Antibody variants against a bacterial plasmid stabilization system protein

The target was a bacterial plasmid stabilization system protein with this sequence: MAYRIKKRPQVIRDLIELATYIAENNLEASEQFLRAAEETFQQLAKLPMMGKICQFKNPLLTNIRQQAVKGFRRYLIFYRLSESEIEIVRVLHGSRDLEAILENDLTEDENELS

The starting antibody Fv, numbered sequentially along each chain, was: VH: QVQLQESGPGLVKPSETLSLTCTVSGFSVRSNILHWVRQAPGKGLEWLGVIALKDLKYYNTPFTSRLTISVDTSKNQFSLKLSSVTAADTAVYYCARTKPPYFDHWGQGTLVTVSS VL: EIVLTQSPDFQSVTPKEKVTITCRASQSIRSKLHWYQQKPDQSPKLLIKIASTLESGIPSRFSGSGSGTDFTLTINSLEAEDAATYYCQQDYFIPLTFGQGTKLEIK

Predicted structure:
């Protein structure tokens, strides 16, 4: 049973940032990364439970899974499952403060703007 | 100054391919998130697709088999091709940029009529 | 796909009156909702971003509110130049979608 993939537009920005960083040293690897990311999204649609559950302390983050981009083990896809759907939330390098970034994204719209 | 300008034939015959180019200035197509949106006469806005970098593309579901969006970095342009057109594809076509998460700049739009 | 439903489709309004336009999303989109104004034969123009933030250069008579599924655009004291069609647009998920539009006429 394949899940329908939904992506937040921030994922486009994430992929641009990561691909640009990789291209600084290897343009071919950057192109491979973009293909691998899409391939991994499709694999998650077929096997939604393959990513491991993230162990975050914030209760708003208890239903987030992570999966490395195929062939790019330091680049992580963060996603949530719902009924027959996979929500791709972010694609991030594993060295970043992942919980802080995801926490901010999931509550950003609720922060006051003066 | 940021500008986007659509160009292409205003008349296309049914079953043929609609082809448009957006020429941009004030920013690079390579480093921006670029879209095509259309509006049938008297109707609302319909998002067609987005391109970023050379290969990062997403198309609205009804258009996945007919739509191609591409970039020409050397000319600072991006383009739309829509194959197998019918009268239902008659619309004003806009190119636009998002300053994520919203559309901050639009082209002037170009009317494409699909008629025998 | 996220469907945005605007109300009303059309409204004839008198200058200086308060005008309210609503946008309802088919699922929660939090605050990822933006408003555009389109005058005849022109391209859309951004008015309100992220549900409630006024775009630079837009008159303060325009305001936005809401989150989740229910959003409102308000024109506090309508001017003749505000005759236009107004669209909401979500960017919570790809594909991006627009409401069907609300046309305001002056009368």
């Amino acid at each position: 049973m394949a899940y329908r993939i939904k992506k937040r537009p921030q994922v486009i920005r994430d992929l641009i940032e990561l691909a640009t960083y990789i291209a600084e040293n290897n343009l071919e690897a950057s192109e491979q990364f973009l293909r691998a990311a899409e391939e991994t999204f499709q694999q998650l649609a077929k096997l939604p439970m393959m990513g491991k559950i993230c162990q975050f302390k914030n209760p708003l983050l208890t239903n987030i899974r992570q999966q490395a981009v195929k062939g790019f083990r330091r680049y992580l896809i963060f996603y949530r499952l719902s009924e027959s759907e996979i929500e791709i939330v972010r694609v991030l390098h594993g060295s970043r403060d992942l919980e802080a970034i995801l926490e901010n994204d999931l509550t950003e719209d609720e922060n006051e703007l003066s | 100054q940021v500008q986007l300008q659509e160009s292409g034939p205003g008349l296309v015959k049914p079953s043929e391919t609609l082809s448009l180019t957006c020429t941009v200035s004030g920013f690079s197509v390579r480093s921006n998130i670029l879209h095509w949106v259309r509006q049938a006469p008297g109707k609302g806005l319909e998002w067609l697709g987005v391109i970023a970098l050379k290969d990062l593309k997403y198309y609205n579901t009804p258009f996945t088999s007919r739509l191609t969006i591409s970039v020409d970095t050397s000319k600072n342009q991006f383009s739309l091709k829509l194959s197998s057109v019918t009268a239902a594809d008659t619309a004003v076509y806009y190119c636009a940029r998002t300053k994520p998460p919203y559309f901050d700049h639009w082209g002037q739009g170009t009317l494409v009529t699909v008629s025998s | 796909e996220i469907v945005l439903t605007q109300s009303p489709d059309f409204q004839s309004v008198t200058p200086k009156e308060k005008v309210t336009i609503t946008c309802r999303a088919s699922q929660s989109i939090r605050s990822k909702l933006h408003w555009y104004q389109q005058k005849p034969d022109q391209s859309p123009k951004l008015l309100i971003k992220i549900a409630s933030t006024l775009e630079s250069g837009i008159p303060s008579r325009f305001s936005g509110s809401g989150s989740g599924t229910d959003f409102t655009l308000t024109i506090n004291s309508l001017e003749a130049e505000d005759a236009a069609t107004y669209y909401c647009q979500q960017d919570y998920f790809i594909p991006l979608t627009f409401g069907q539009g609300t046309k305001l006429e002056i009368k």

None of these antibodies was made or assayed, so every structure and binding effect is a prediction.

Heavy-chain P100->D, in CDR-H3, was predicted to bind about as well as the starting design. The proline had rested against R13 on a target helix, whereas the aspartate only grazed target Q10 and R13. An acid near an arginine can form a salt bridge, but none appeared here, and the starting design remained the running best.

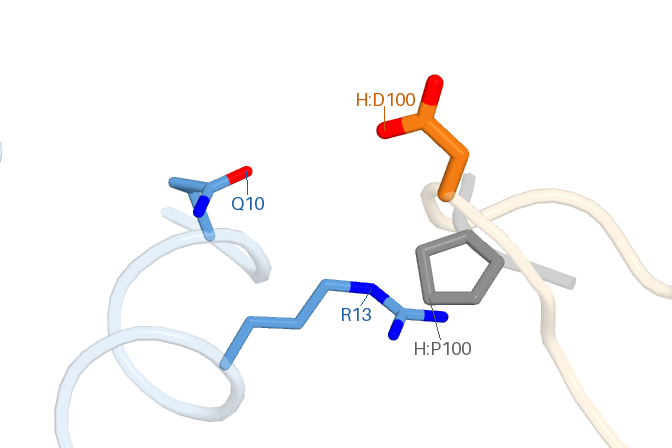
Heavy-chain P100->D, with the old side chain in gray, the new one in orange and target Q10 and R13 in blue. Here and below, any dashes link polar atoms that lie close in one sampled model; the discussion ignores those that don't recur across predictions.

One residue along, heavy-chain P101->D was predicted to bind better and became the running best. This proline had made no lasting contact with the target, while the aspartate formed a salt bridge with target R13. The gain probably came from adding a charge pair without giving up an existing contact.

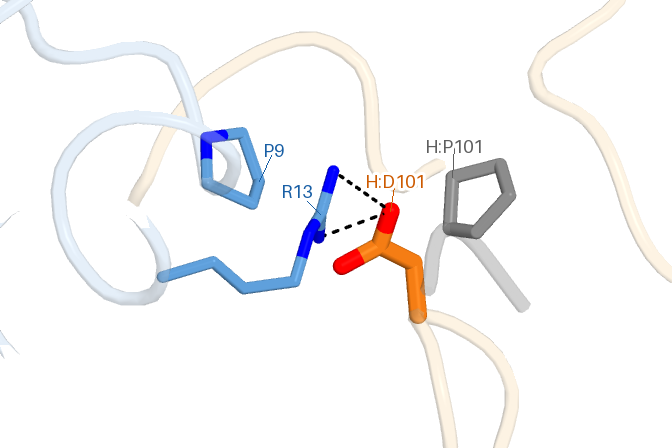
Heavy-chain P101->D, shown with target P9 and R13.

Light-chain S31->P, in CDR-L1, left predicted binding about the same and was not kept. The serine's backbone had formed a hydrogen bond to target E112, and the proline had no consistent partner. That bond, near the target's C-terminus, apparently contributed little.

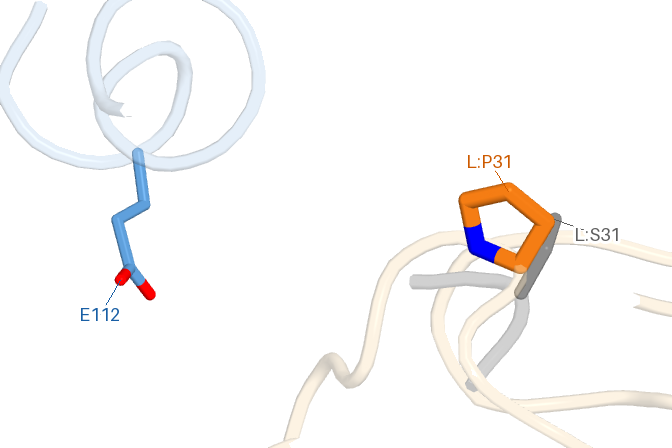
Light-chain S31->P, shown with target E112.

The variant with heavy-chain L56->M, in CDR-H2, was predicted to bind worse than the running best. Leucine had sat against target I12 and L15. Methionine met target L15, I16 and L34 instead, and the antibody docked differently. Both side chains are hydrophobic, so the shorter, branched leucine may simply have fitted this helical surface better. It was retained.

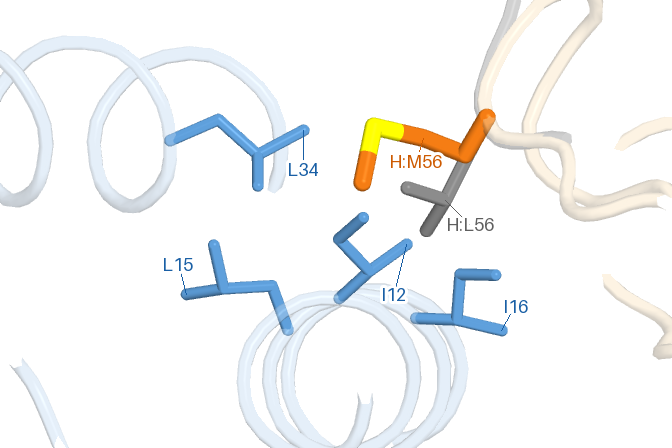
Heavy-chain L56->M with target I12, L15, I16 and L34, the earlier antibody superimposed on the new pose.

With light-chain F93->L, in CDR-L3, the antibody was predicted to bind about equally well. The phenylalanine ring had lain against target K6, R8 and E87, of which leucine kept only K6. A smaller nonpolar side chain seemed sufficient, perhaps because it could still cover the hydrocarbon part of that lysine. The running best kept phenylalanine.

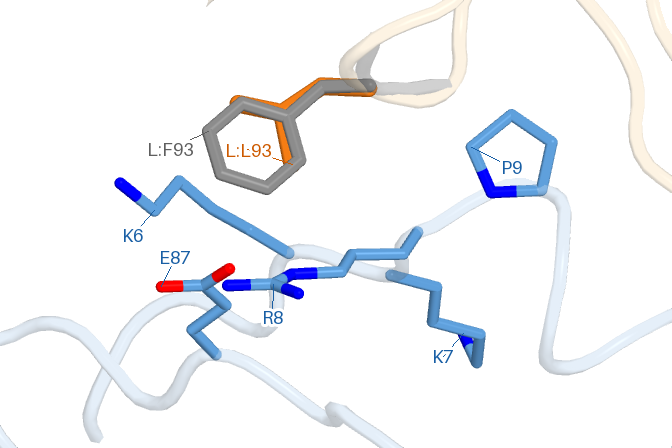
Light-chain F93->L, shown with target K6, K7, R8, P9 and E87.

Light-chain I94->D, also in CDR-L3, was predicted to bind far worse and was dropped. Isoleucine had nestled against target P9 and I12 while its backbone hydrogen-bonded to the backbone of target K7. The variant could not be placed reliably on the target, so its contacts were unknown. A likely explanation was that aspartate removed hydrophobic contact and put a charge where shedding water would be costly.

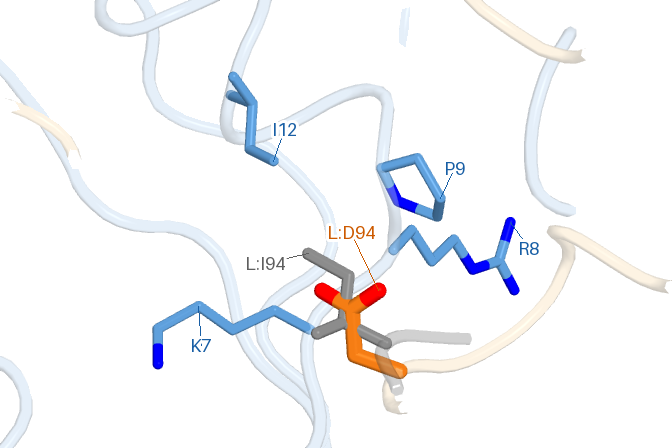
Light-chain I94->D with target K7, R8, P9 and I12, the variant superimposed on the earlier design's pose.

Light-chain R30->G, in CDR-L1, gave a variant that was predicted to bind better, and it became the running best. The arginine had touched target D109 and E112, with a salt bridge to D109 and backbone-mediated hydrogen bonds to D105 and E112, but it had also sat near the positive charge of target R8. Glycine merely brushed E112. Elsewhere, heavy-chain I33 gained contact with target R13, heavy-chain V50 with target I12, and light-chain S67 with target E112. Relief of repulsion or the added packing might have helped in this design, but the contacts did not settle the cause.

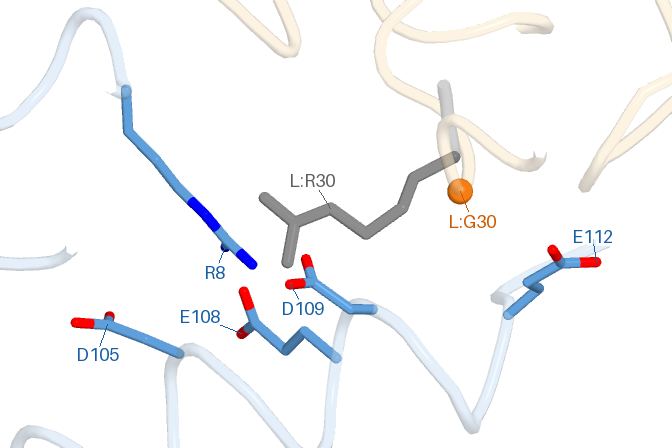
Light-chain R30->G, shown with target R8, D105, E108, D109 and E112.

Back in CDR-L3, light-chain F93->N was predicted to bind worse, so phenylalanine stayed. Asparagine kept the contact with target K6 and hydrogen-bonded to target E87, but lost the ring's packing against R8 and E87. Light-chain Y92 gained a hydrogen bond to target R80, while light-chain S67 parted from target E112. Since leucine had lost the same ring contacts without penalty, the polarity of asparagine was the more plausible cause.

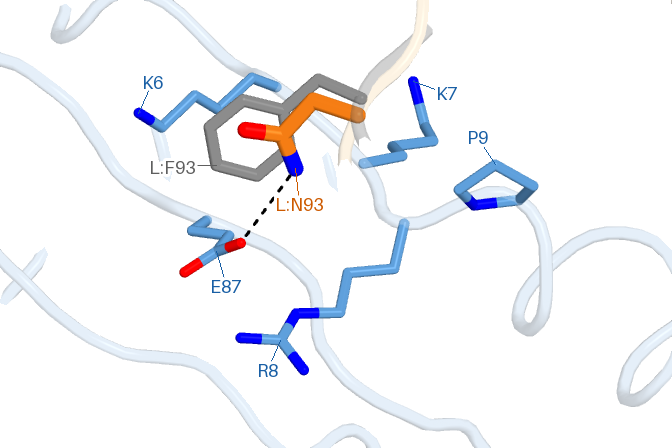
Light-chain F93->N, shown with target K6, K7, R8, P9 and E87.

The CDR-H1 substitution heavy-chain S31->G was predicted to bind better and was carried into the running best. Serine had no stable contact, and glycine only skimmed target I16. The larger change lay in CDR-H2, where heavy-chain D55 now leaned on target L34 and formed a salt bridge with target R35. Glycine's small size or backbone freedom may have let the neighboring loop settle against that helix.

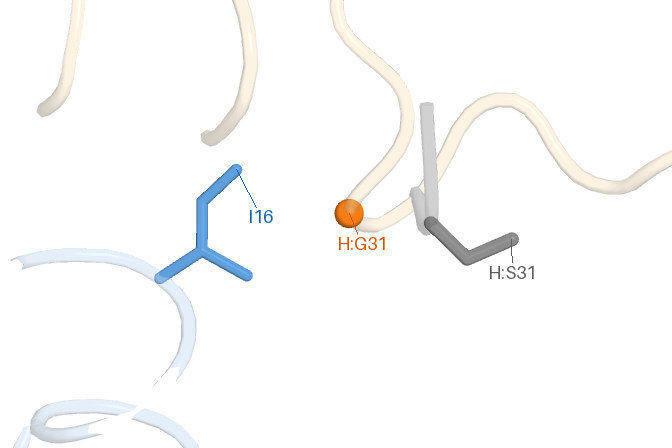
Heavy-chain S31->G, shown with target I16.

At the same position, heavy-chain G31->M was predicted to bind worse and was set aside. Where glycine had lightly touched target I16, methionine reached target T20, but heavy-chain D55 lost its contacts with target L34 and R35. Those contacts had appeared with glycine and with neither serine nor methionine, which supported an indirect role for this position.

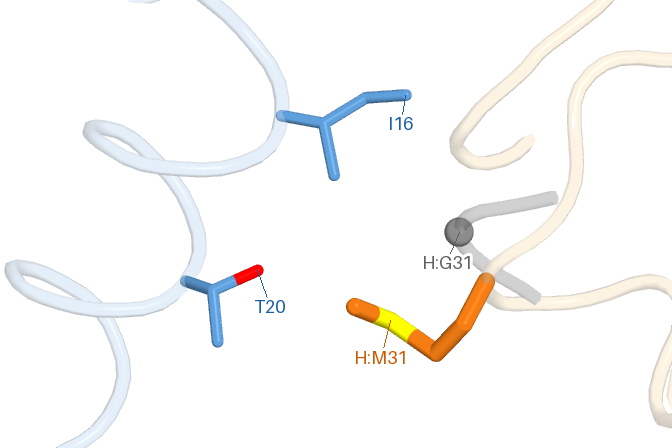
Heavy-chain G31->M, shown with target I16 and T20.

Light-chain G30->D made no appreciable difference to predicted binding and was not adopted. In the running best, glycine made only glancing contact with target D109. Aspartate pressed against that residue, bringing two negative charges together. The packing and repulsion may have offset each other, or both may have mattered little.

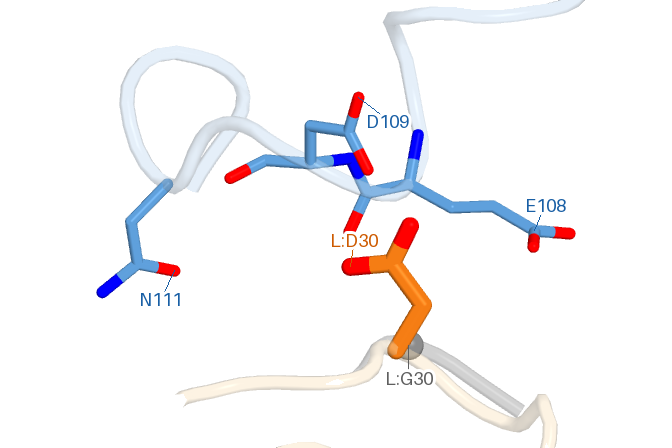
Light-chain G30->D, shown with target E108, D109 and N111.

The variant carrying heavy-chain D101->K was predicted to bind worse. The salt bridge to target R13 disappeared, and lysine found no regular partner in its place. Aspartate had now outperformed both proline and lysine, most likely because it alone paired with the arginine, and it stayed.

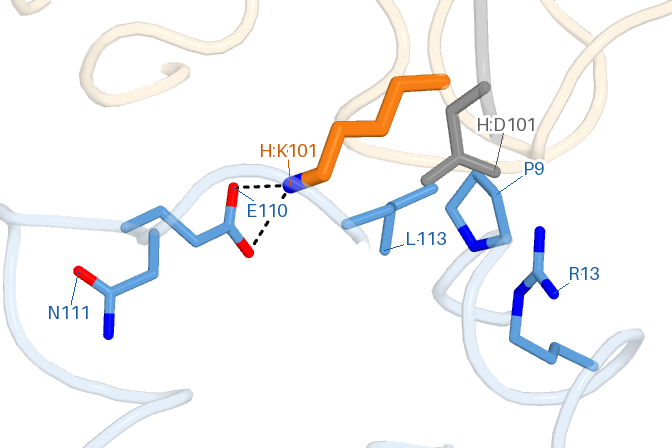
Heavy-chain D101->K, shown with target P9, R13, E110, N111 and L113.

Heavy-chain Y58->D, in CDR-H2, was predicted to bind much like the running best. Tyrosine had covered target K7 and I12 and hydrogen-bonded to target E38. Aspartate replaced these contacts with a salt bridge to K7, and light-chain Y92 stopped packing against target R8. The new charge pair seemed roughly to repay the losses, and tyrosine was kept.

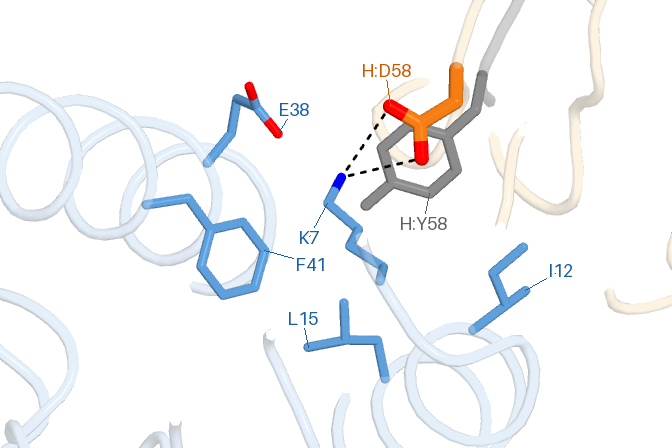
Heavy-chain Y58->D, shown with target K7, I12, L15, E38 and F41.

After light-chain G30->Y, predicted binding was essentially unchanged. Tyrosine spread across target D109, E112 and L113, where glycine had scarcely reached D109. Covering more of the target's C-terminal stretch appeared to bring no net benefit, and glycine remained.

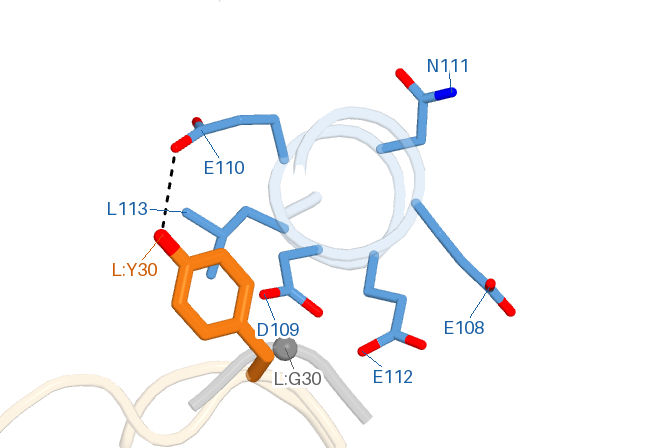
Light-chain G30->Y, shown with target residues E108 through L113.

Light-chain G30->R, which restored the starting residue, was predicted to bind about as well as the running best and was not carried forward. In place of glycine's faint contact with target D109, arginine again lay near target R8, this time without its earlier bonds. Repulsion alone was therefore a poor explanation for the earlier advantage of glycine. The antibody had since acquired heavy-chain G31, so the effect may have depended on that background, but the contacts did not explain the difference.

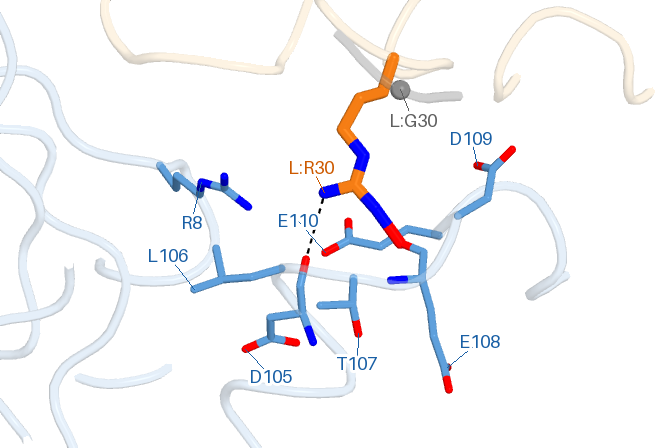
Light-chain G30->R, shown with target R8 and residues D105 through E110.

The best design overall combined heavy-chain S31->G/P101->D with light-chain R30->G. It was predicted to bind far better than the starting design, and its interface was modelled with confidence.

Its sequence was: VH: QVQLQESGPGLVKPSETLSLTCTVSGFSVRGNILHWVRQAPGKGLEWLGVIALKDLKYYNTPFTSRLTISVDTSKNQFSLKLSSVTAADTAVYYCARTKPDYFDHWGQGTLVTVSS VL: EIVLTQSPDFQSVTPKEKVTITCRASQSIGSKLHWYQQKPDQSPKLLIKIASTLESGIPSRFSGSGSGTDFTLTINSLEAEDAATYYCQQDYFIPLTFGQGTKLEIK

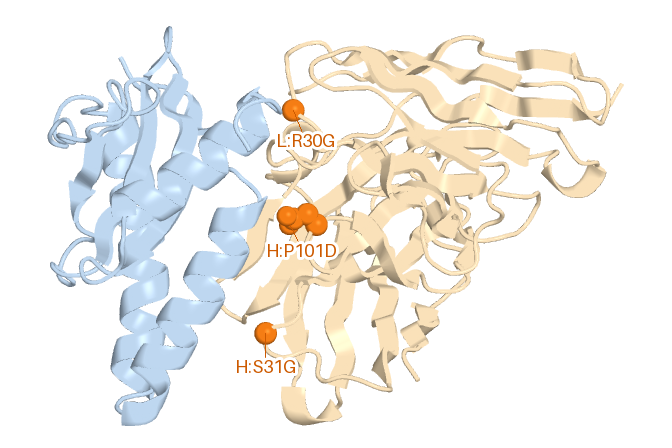
The whole final complex, with the target in pale blue, the antibody in pale orange and the side chains that differ from the start as orange spheres.

Taken together, the predictions favored a binder that covered the target's nonpolar helical patch of P9, I12, L15 and I16 with well-fitted hydrophobic side chains. Light-chain I94, which also made a backbone hydrogen bond to target K7, was strongly preferred to aspartate, and heavy-chain L56 was preferred to methionine. Heavy-chain I33, V50, A52 and L53 added to this cover, although they were never varied.

Around that patch, the predictions favored an acid at heavy-chain 101 to pair with target R13, and glycine at heavy-chain 31, which accompanied the salt bridge from heavy-chain D55 to target R35. Light-chain 93 did best with a nonpolar residue, either phenylalanine or leucine. Heavy-chain K54 paired with target E31 and light-chain Y92 hydrogen-bonded to target R8, but neither was probed by substitution. Heavy-chain 58 and 100 both tolerated aspartate, and in the final background light-chain 30 accepted small, acidic, aromatic and basic residues alike.

The changes to avoid, by these predictions, were an acid at light-chain 94, a small polar residue at light-chain 93, methionine at heavy-chain 31 or 56, and a positive charge at heavy-chain 101. Extra contact from light-chain 30 to the target's acidic C-terminal stretch offered no predicted gain.